# Mutating a minibinder against a 2Fe-2S protein

The target is a 2Fe-2S iron-sulfur cluster-binding protein from Oscillatoriales.

Target sequence: MVLAKSGKEIAGNSGESILELVERAGVELPSSCRGGNCGTCKQQLLEGNVEYDSELPALSVSERQQGIILACSARPVGKVVIDA

Starting binder: PLSEREARRMFRRFLRIARRRRLTPITANFIYQEMRMFVRRRMREEPGLTAREYLREFLEYARAEEFTEENMRAARRIVRDLLQ

Co-folded model of the target and the binder:
Amino acid sequence: MVLAKSGKEIAGNSGESILELVERAGVELPSSCRGGNCGTCKQQLLEGNVEYDSELPALSVSERQQGIILACSARPVGKVVIDA
Amino acid sequence: PLSEREARRMFRRFLRIARRRRLTPITANFIYQEMRMFVRRRMREEPGLTAREYLREFLEYARAEEFTEENMRAARRIVRDLLQ
């Protein structure tokens, strides 16, 4: 996958979530580590597809239509680019 | 009736159709996520339907969820292509 703002390219071939891939590569998304999880989890998709294991993410239909994904649960399908 | 193997084949075919029709990445990802999760849930709840029946239900769901006109048009077009 590709992080568009940093230009980093991260390889992922397993069923790892986007957040797991980023963290395994040593990249930390901006967040407050002490209590807020939702801000780091929401990411803007720019290219590619993602999928979720069982249920659609807890996002509004409007947010999903805008391309907002939950990085903590979304898994990339092929090459993915997010605005990070 | 639609099997899980046939459903996976249909979802892969979706990705080819979206590229061929040059849907924007955000539109393609949104519809892919929604269709895949909807069809898989319905297959668990009520097995034994055809692809046509599940996809018809998906379009009703899309209307009820108030997909944008652009997304609704794209969803209808892709369903038509999948059923050819």
């Amino acid at each position: 996958m590709v992080l568009a703002k940093s230009g980093k390219e991260i390889a992922g071939n397993s069923g790892e979530s986007i957040l797991e891939l980023v963290e395994r590569a040593g990249v930390e998304l901006p967040s407050s580590c002490r209590g807020g999880n939702c801000g780091t989890c929401k990411q803007q998709l720019l290219e590619g597809n993602v999928e979720y294991d069982s249920e659609l993410p807890a996002l509004s239909v409007s947010e999903r239509q805008q391309g907002i994904i939950l990085a903590c649960s979304a898994r990339p399908v092929g090459k993915v680019v997010i605005d990070a | 009736p639609l099997s899980e193997r046939e459903a996976r084949r249909m979802f892969r075919r979706f990705l080819r159709i979206a590229r061929r029709r040059r849907l924007t990445p955000i539109t393609a990802n949104f519809i892919y996520q929604e269709m895949r999760m909807f069809v898989r849930r319905r297959m668990r709840e009520e097995p034994g339907l055809t692809a046509r029946e599940y996809l018809r239900e998906f379009l009703e769901y899309a209307r009820a969820e108030e997909f944008t006109e652009e997304n609704m048009r794209a969803a209808r077009r892709i369903v038509r292509d999948l059923l050819q």

All structures and binding effects here come from computation, not measurement.

## F30D, R36H and E65K

What happens when the binder takes F30D and R36H in helix 2, with E65K in helix 3? Predicted binding is far weaker, so the starting design remains the baseline. The binder's Phe30 originally lies against target Arg64 and Gln65, and its Arg36 forms a salt bridge with target Glu51. The variant cannot be placed reliably, so losing these contacts is only a plausible explanation.

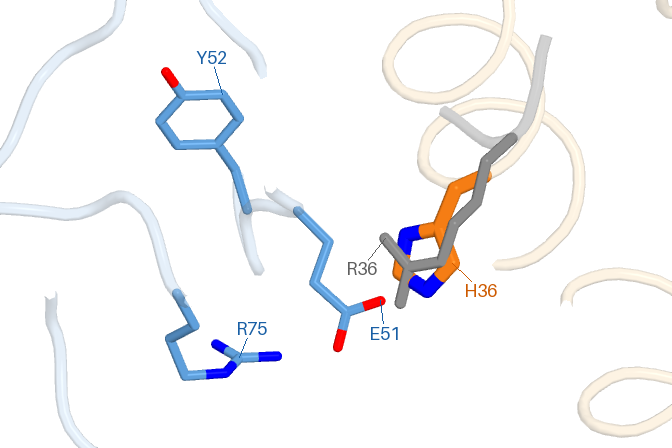
R36H near target Glu51, Tyr52 and Arg75, with the old side chain gray, the new one orange and target residues blue. Dashes in these pictures mark polar contacts in a single prediction; the text counts only contacts that most of the models share.

## E65F and T68S

How does E65F fare alongside the loop mutation T68S? Predicted affinity falls. In the baseline, binder Glu65 only grazes target Val61, while binder Thr68 hydrogen-bonds to target Gln65 through both backbone and side chain. Serine keeps the hydroxyl, but the modelled complex is too uncertain to show whether those bonds survive.

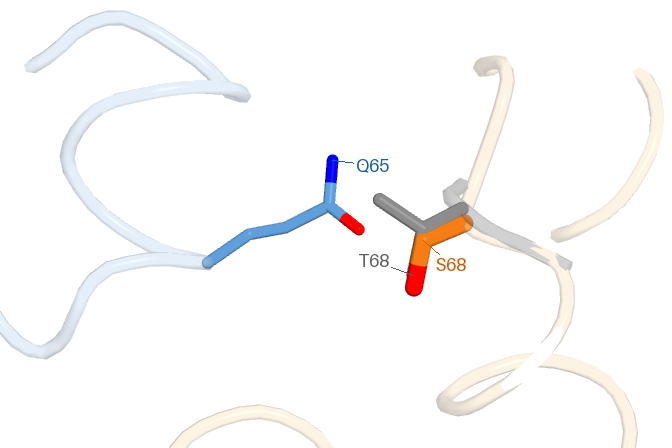
T68S beside target Gln65.

## I26V and Q33S

What if I26V and Q33S shorten two side chains in helix 2? Predicted binding is stronger, and this variant becomes the baseline. Valine keeps isoleucine's contacts with target Gln66 and Gly67. Serine still meets target Tyr52 but gives up glutamine's packing against Val50. The binder's Phe30 now reaches target Val61, and its Arg36 pairs with target Asp53, suggesting that less bulk lets the helix settle differently.

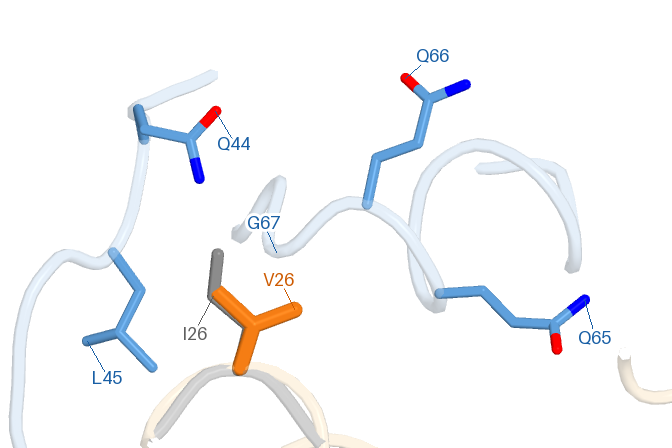
I26V near target Leu45, Gln66 and Gly67.

## N29T, F67Y and N71S

Where do N29T in helix 2, F67Y in a loop and N71S in helix 4 lead? Predicted affinity falls sharply, and none is kept. In the baseline, binder Asn29 hydrogen-bonds to the backbone of target Val50, binder Asn71 bonds to target Gln65, and binder Phe67 rests on target Val61. Threonine and serine may lack asparagine's reach, though there is no dependable structure to confirm it.

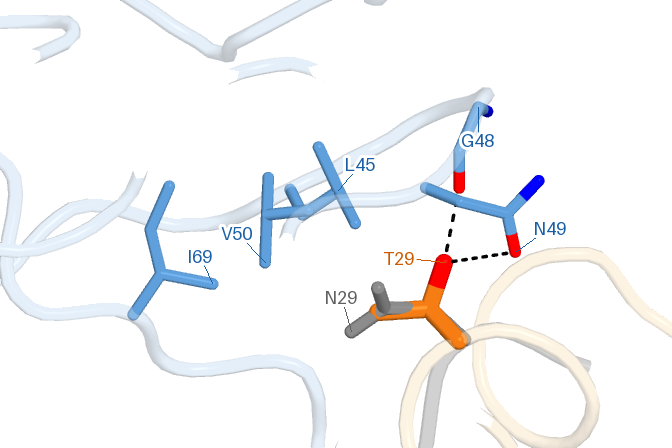
N29T among target Leu45, Asn49 and Val50.

## L15D and Y32D

How does the target receive two aspartates, L15D in helix 1 and Y32D in helix 2? The predicted effect is strongly negative. The binder's Leu15 and Tyr32 both contact target Asn49 in the baseline, and the tyrosine hydrogen-bonds to target Glu51. The variant's placement is unresolved, but new negative charges near that glutamate would probably be repelled.

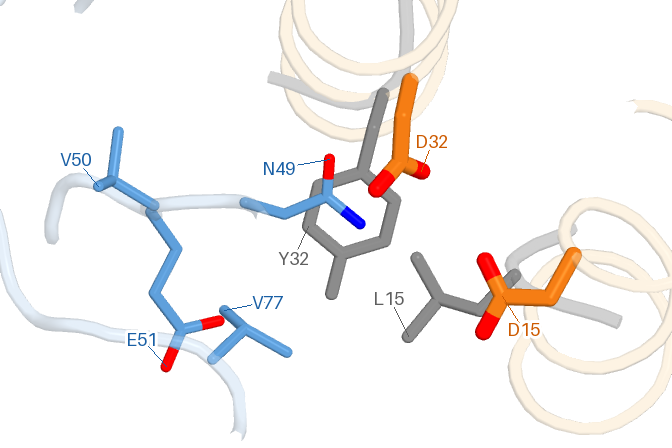
Y32D and L15D near target Asn49, Glu51 and Val77.

## R40N and F67V

What follows from R40N in helix 2 and F67V in the loop? Predicted binding is weaker, so the baseline stands. Asparagine loses arginine's salt bridge to target Asp53, and valine only brushes target Val61 and Gln65, where phenylalanine sits firmly against the former. Binder Tyr32 also loses its hydrogen bond to target Glu51. Either shortened side chain could be responsible.

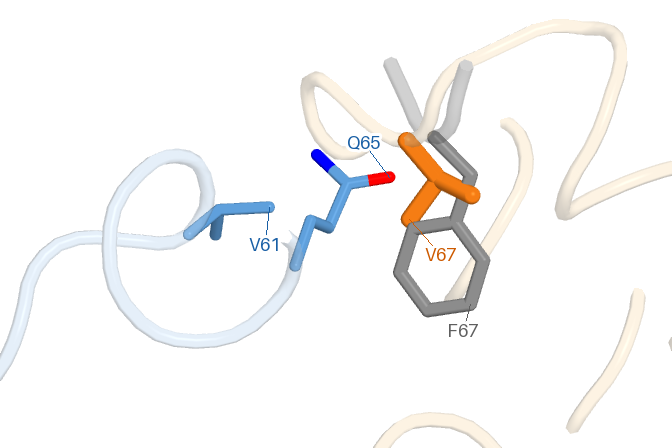
F67V beside target Val61 and Gln65.

## V26I and E34N

Suppose V26I restores isoleucine while E34N removes a charge from helix 2: what then? Predicted affinity is about the same, and the baseline is retained. Isoleucine meets target Gln66 and Gly67 as valine does, while the salt bridge to target Arg64 becomes a hydrogen bond. Both mutations may be tolerated, or their effects may cancel.

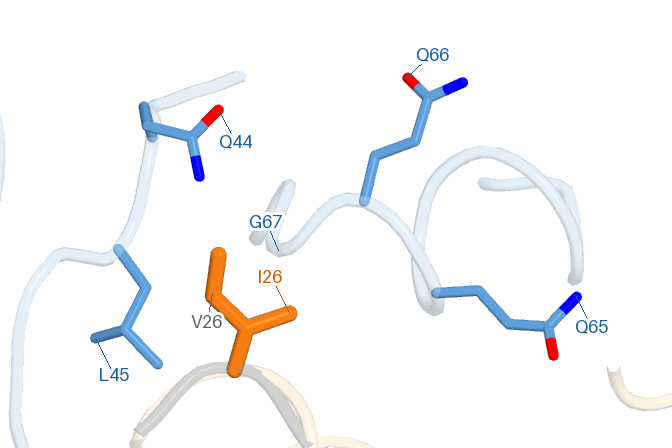
V26I near target Leu45, Gln66 and Gly67.

## A28G and E34D

What does trimming helix 2 with A28G and E34D do? Predicted affinity rises, and both mutations join the baseline. Glycine, like alanine, hardly meets target Asn49. Aspartate keeps the salt bridge to target Arg64 and also nestles against that residue. The shorter acid may fit better, although no variant separates its contribution from glycine's.

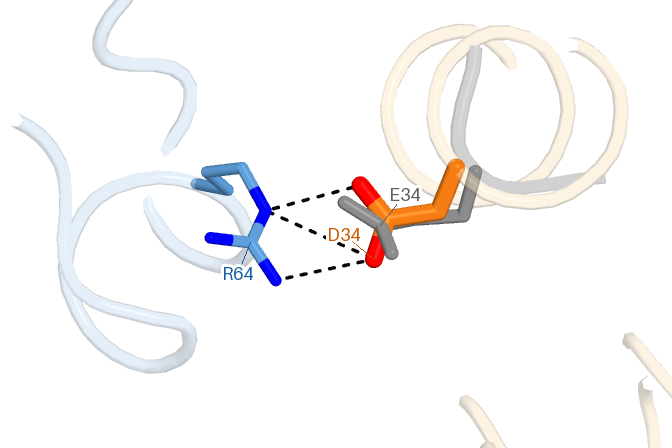
E34D beside target Arg64.

## R40I, F67Y and N71F

How do R40I, F67Y and N71F work together? Predicted binding is much weaker. Isoleucine cannot replace the salt bridge to target Asp53, and tyrosine makes only glancing contact with target Val61. The binder's new Phe71 leans on target Gln65 but cannot supply asparagine's hydrogen bond. Trading polar partners for hydrophobic ones plausibly suits this polar surface poorly.

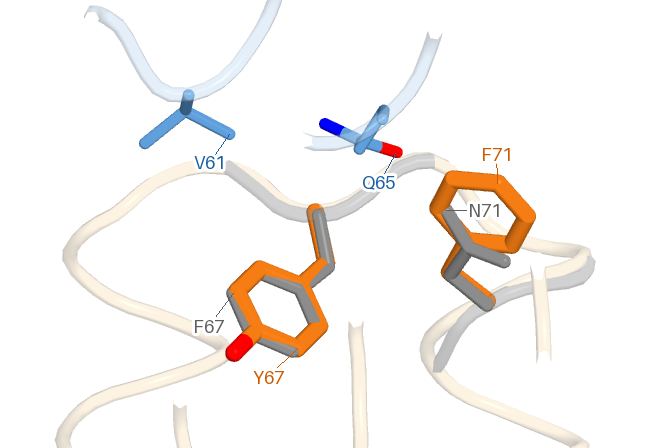
F67Y and N71F beside target Val61 and Gln65.

## R36W, E46D and R52E

What about R36W in helix 2, with E46D in a loop and R52E in helix 3? The predicted effect is positive, and all three enter the baseline. Tryptophan keeps the packing against target Glu51 and the hydrogen bond to target Tyr52's backbone, without arginine's charge near target Arg75. Binder Arg8 takes over the Glu51 salt bridge, though it too approaches Arg75. Binder positions 46 and 52 have no lasting target contact before or after, making tryptophan the likeliest, but unproven, cause.

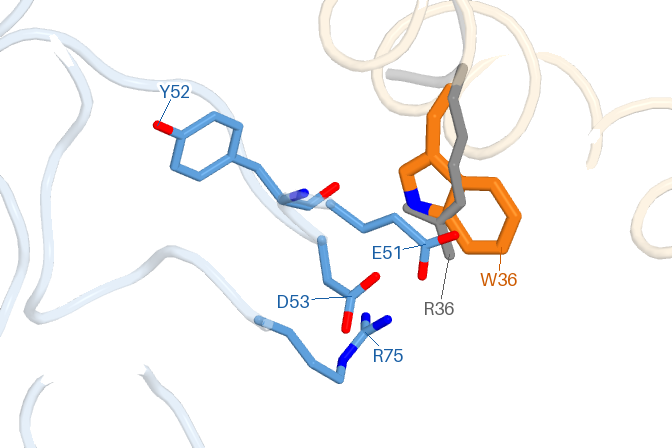
R36W among target Glu51, Tyr52, Asp53 and Arg75.

## Y32M, R41E and F67Y

Which way do Y32M and R41E in helix 2 move things, together with F67Y? Predicted affinity falls steeply. Methionine still touches target Asn49 but loses tyrosine's contacts with target Glu51 and Val77. Reversing the charge at binder position 41 breaks a salt bridge to target Glu55. Since binder Tyr67 stays against target Val61, the helix mutations seem the likelier culprits.

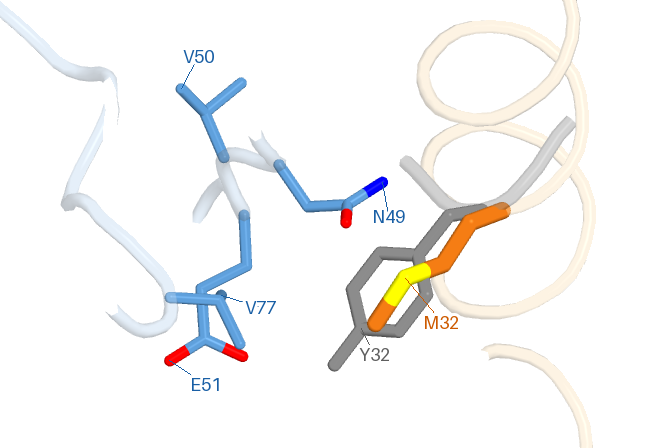
Y32M near target Asn49, Glu51 and Val77.

## F30W, D34W and N71Q

What comes of enlarging three side chains through F30W, D34W and N71Q? Predicted binding is far weaker, and no trustworthy arrangement emerges. In the baseline, binder Phe30 covers target Val61, Arg64 and Gln65, binder Asp34 pairs with that arginine, and binder Asn71 bonds to that glutamine. The acid is now gone, and two tryptophans a helical turn apart may crowd the site.

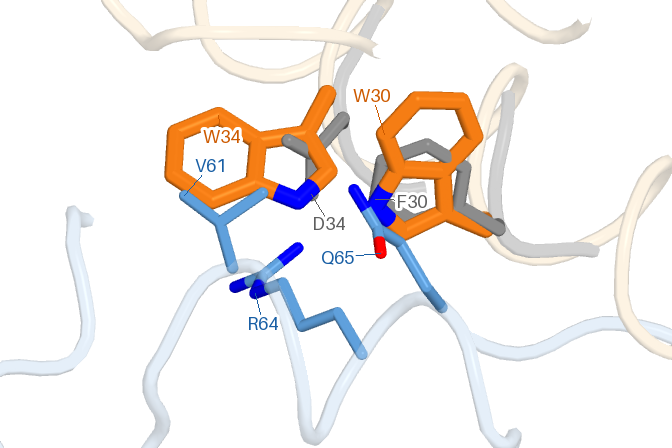
F30W and D34W near target Val61, Arg64 and Gln65.

## R8L and Y32I

And R8L in helix 1, paired with Y32I? The predicted effect is large and negative. The binder's Arg8 and Tyr32 give target Glu51 a salt bridge and a hydrogen bond, which neither aliphatic replacement can offer. Leaving that acid without polar partners is a reasonable explanation, although the variant's own contacts are uncertain.

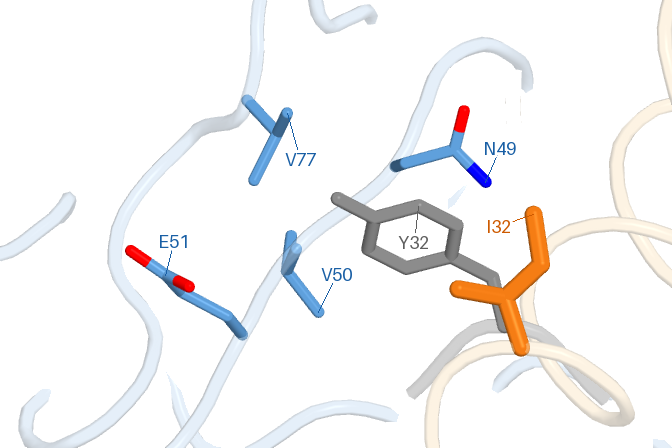
Y32I near target Asn49, Glu51 and Val77.

## Y32H and W36T

How does helix 2 respond to Y32H and W36T? Predicted affinity falls. Histidine stays against target Glu51 but loses tyrosine's hydrogen bond and its contacts with target Asn49 and Val77. Threonine scarcely reaches Glu51 and drops the bond to target Tyr52's backbone. Binder Arg40 replaces Arg8 as the glutamate's partner, apparently without making up for the two large rings.

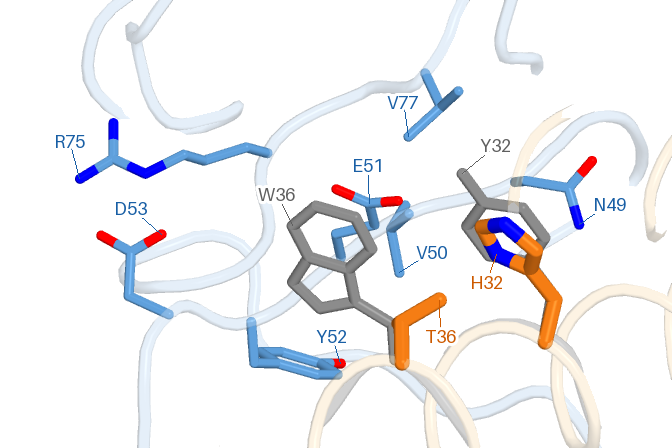
Y32H and W36T near target Asn49, Glu51, Tyr52 and Val77.

## L15I and S33N

What do L15I in helix 1 and S33N in helix 2 change? Predicted binding becomes much weaker. Isoleucine loses leucine's contact with target Asn49, and binder Tyr32 loses that contact too. Asparagine hydrogen-bonds to the backbone of target Val50 but lacks serine's close fit against Val50 and Tyr52. Even chemically modest mutations seem able to upset the shape match here.

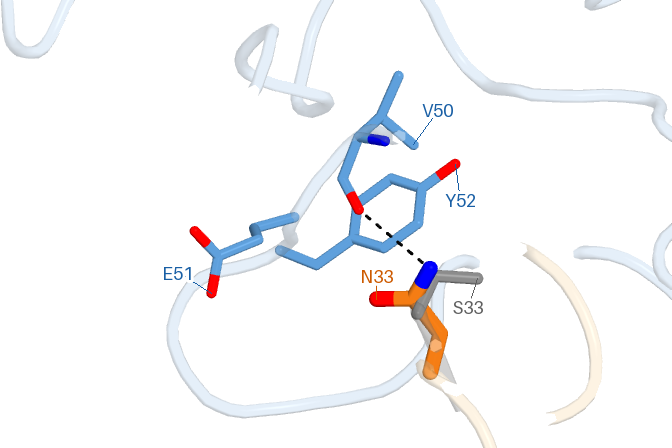
S33N beside target Val50, Glu51 and Tyr52.

## G28S, D34E and W36R

What if G28S accompanies two returns to starting residues, D34E and W36R? Predicted affinity falls a long way. Yet serine adds hydrogen bonds to target Asn49, glutamate keeps the bridge to target Arg64, and arginine pairs with target Glu51 and Asp53. That arginine again sits near target Arg75, and binder Arg8 loses its salt bridge, but the contacts do not explain so large a drop.

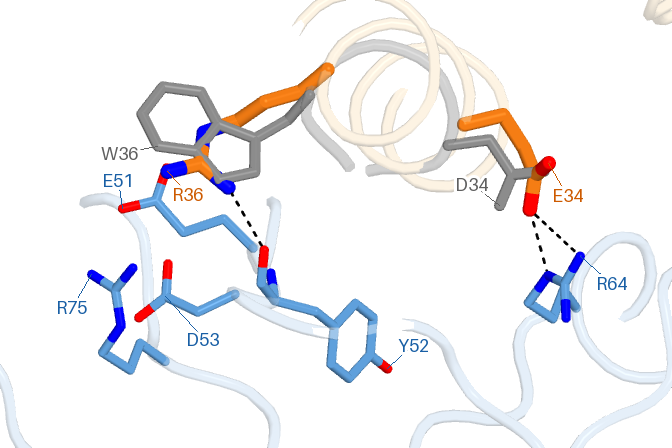
W36R and D34E near target Glu51, Asp53, Arg64 and Arg75.

## D34H and M37E

What results when D34H and M37E move an acid along helix 2? The predicted effect is negative, and neither mutation is kept. Histidine touches target Arg64 without a salt bridge. The binder's new Glu37 supplies one, but gives up methionine's contacts with target Ser54 and Leu56. Binder Glu65 also loses its bridge to Arg64, so the relocated charge appears to be an incomplete substitute.

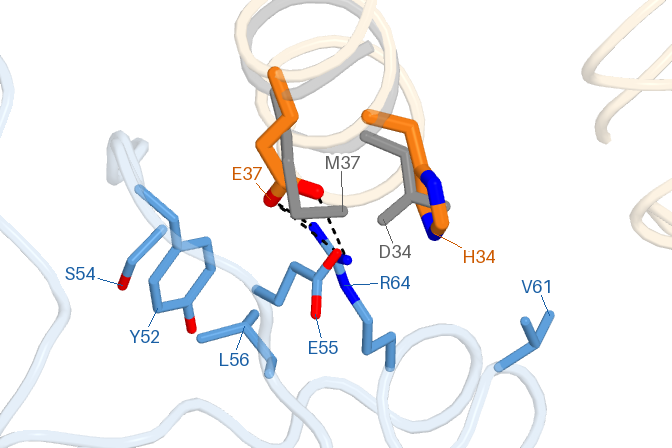
M37E and D34H near target Tyr52, Ser54, Leu56 and Arg64.

## The design with I26V, A28G, Q33S, E34D, R36W, E46D and R52E

The best design carries these seven mutations. Its predicted binding is far stronger than the starting binder's, and its interface is modelled with confidence.

Final binder: PLSEREARRMFRRFLRIARRRRLTPVTGNFIYSDMWMFVRRRMREDPGLTAEEYLREFLEYARAEEFTEENMRAARRIVRDLLQ

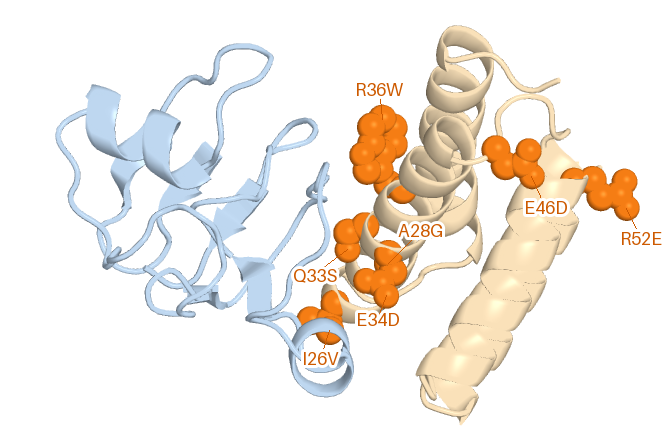
The final complex, with the target pale blue, the binder pale orange and side chains that differ from the start as orange spheres.

So what does this target want? The predictions favor an interface built on binder helix 2, though mutations always come in groups, so single-position preferences are inferences. Along target residues 49 to 52, they favor the binder's Asn29 for backbone hydrogen bonding, a small Ser33, and large hydrogen-bonding aromatics at Tyr32 and Trp36, supported by Leu15 and Arg8. Binder Met37 provides hydrophobic contact with target Leu56, and binder Arg41 a positive partner for target Glu55.

Around target Val61, Arg64 and Gln65, the predictions favor phenylalanines at binder positions 30 and 67, a short acid at 34, and hydrogen-bonding residues at 68 and 71. They disfavor combinations that replace binder Tyr32 or Phe67, put acids near target Glu51 or Glu55, crowd target Arg64, or exchange polar contacts for purely hydrophobic ones.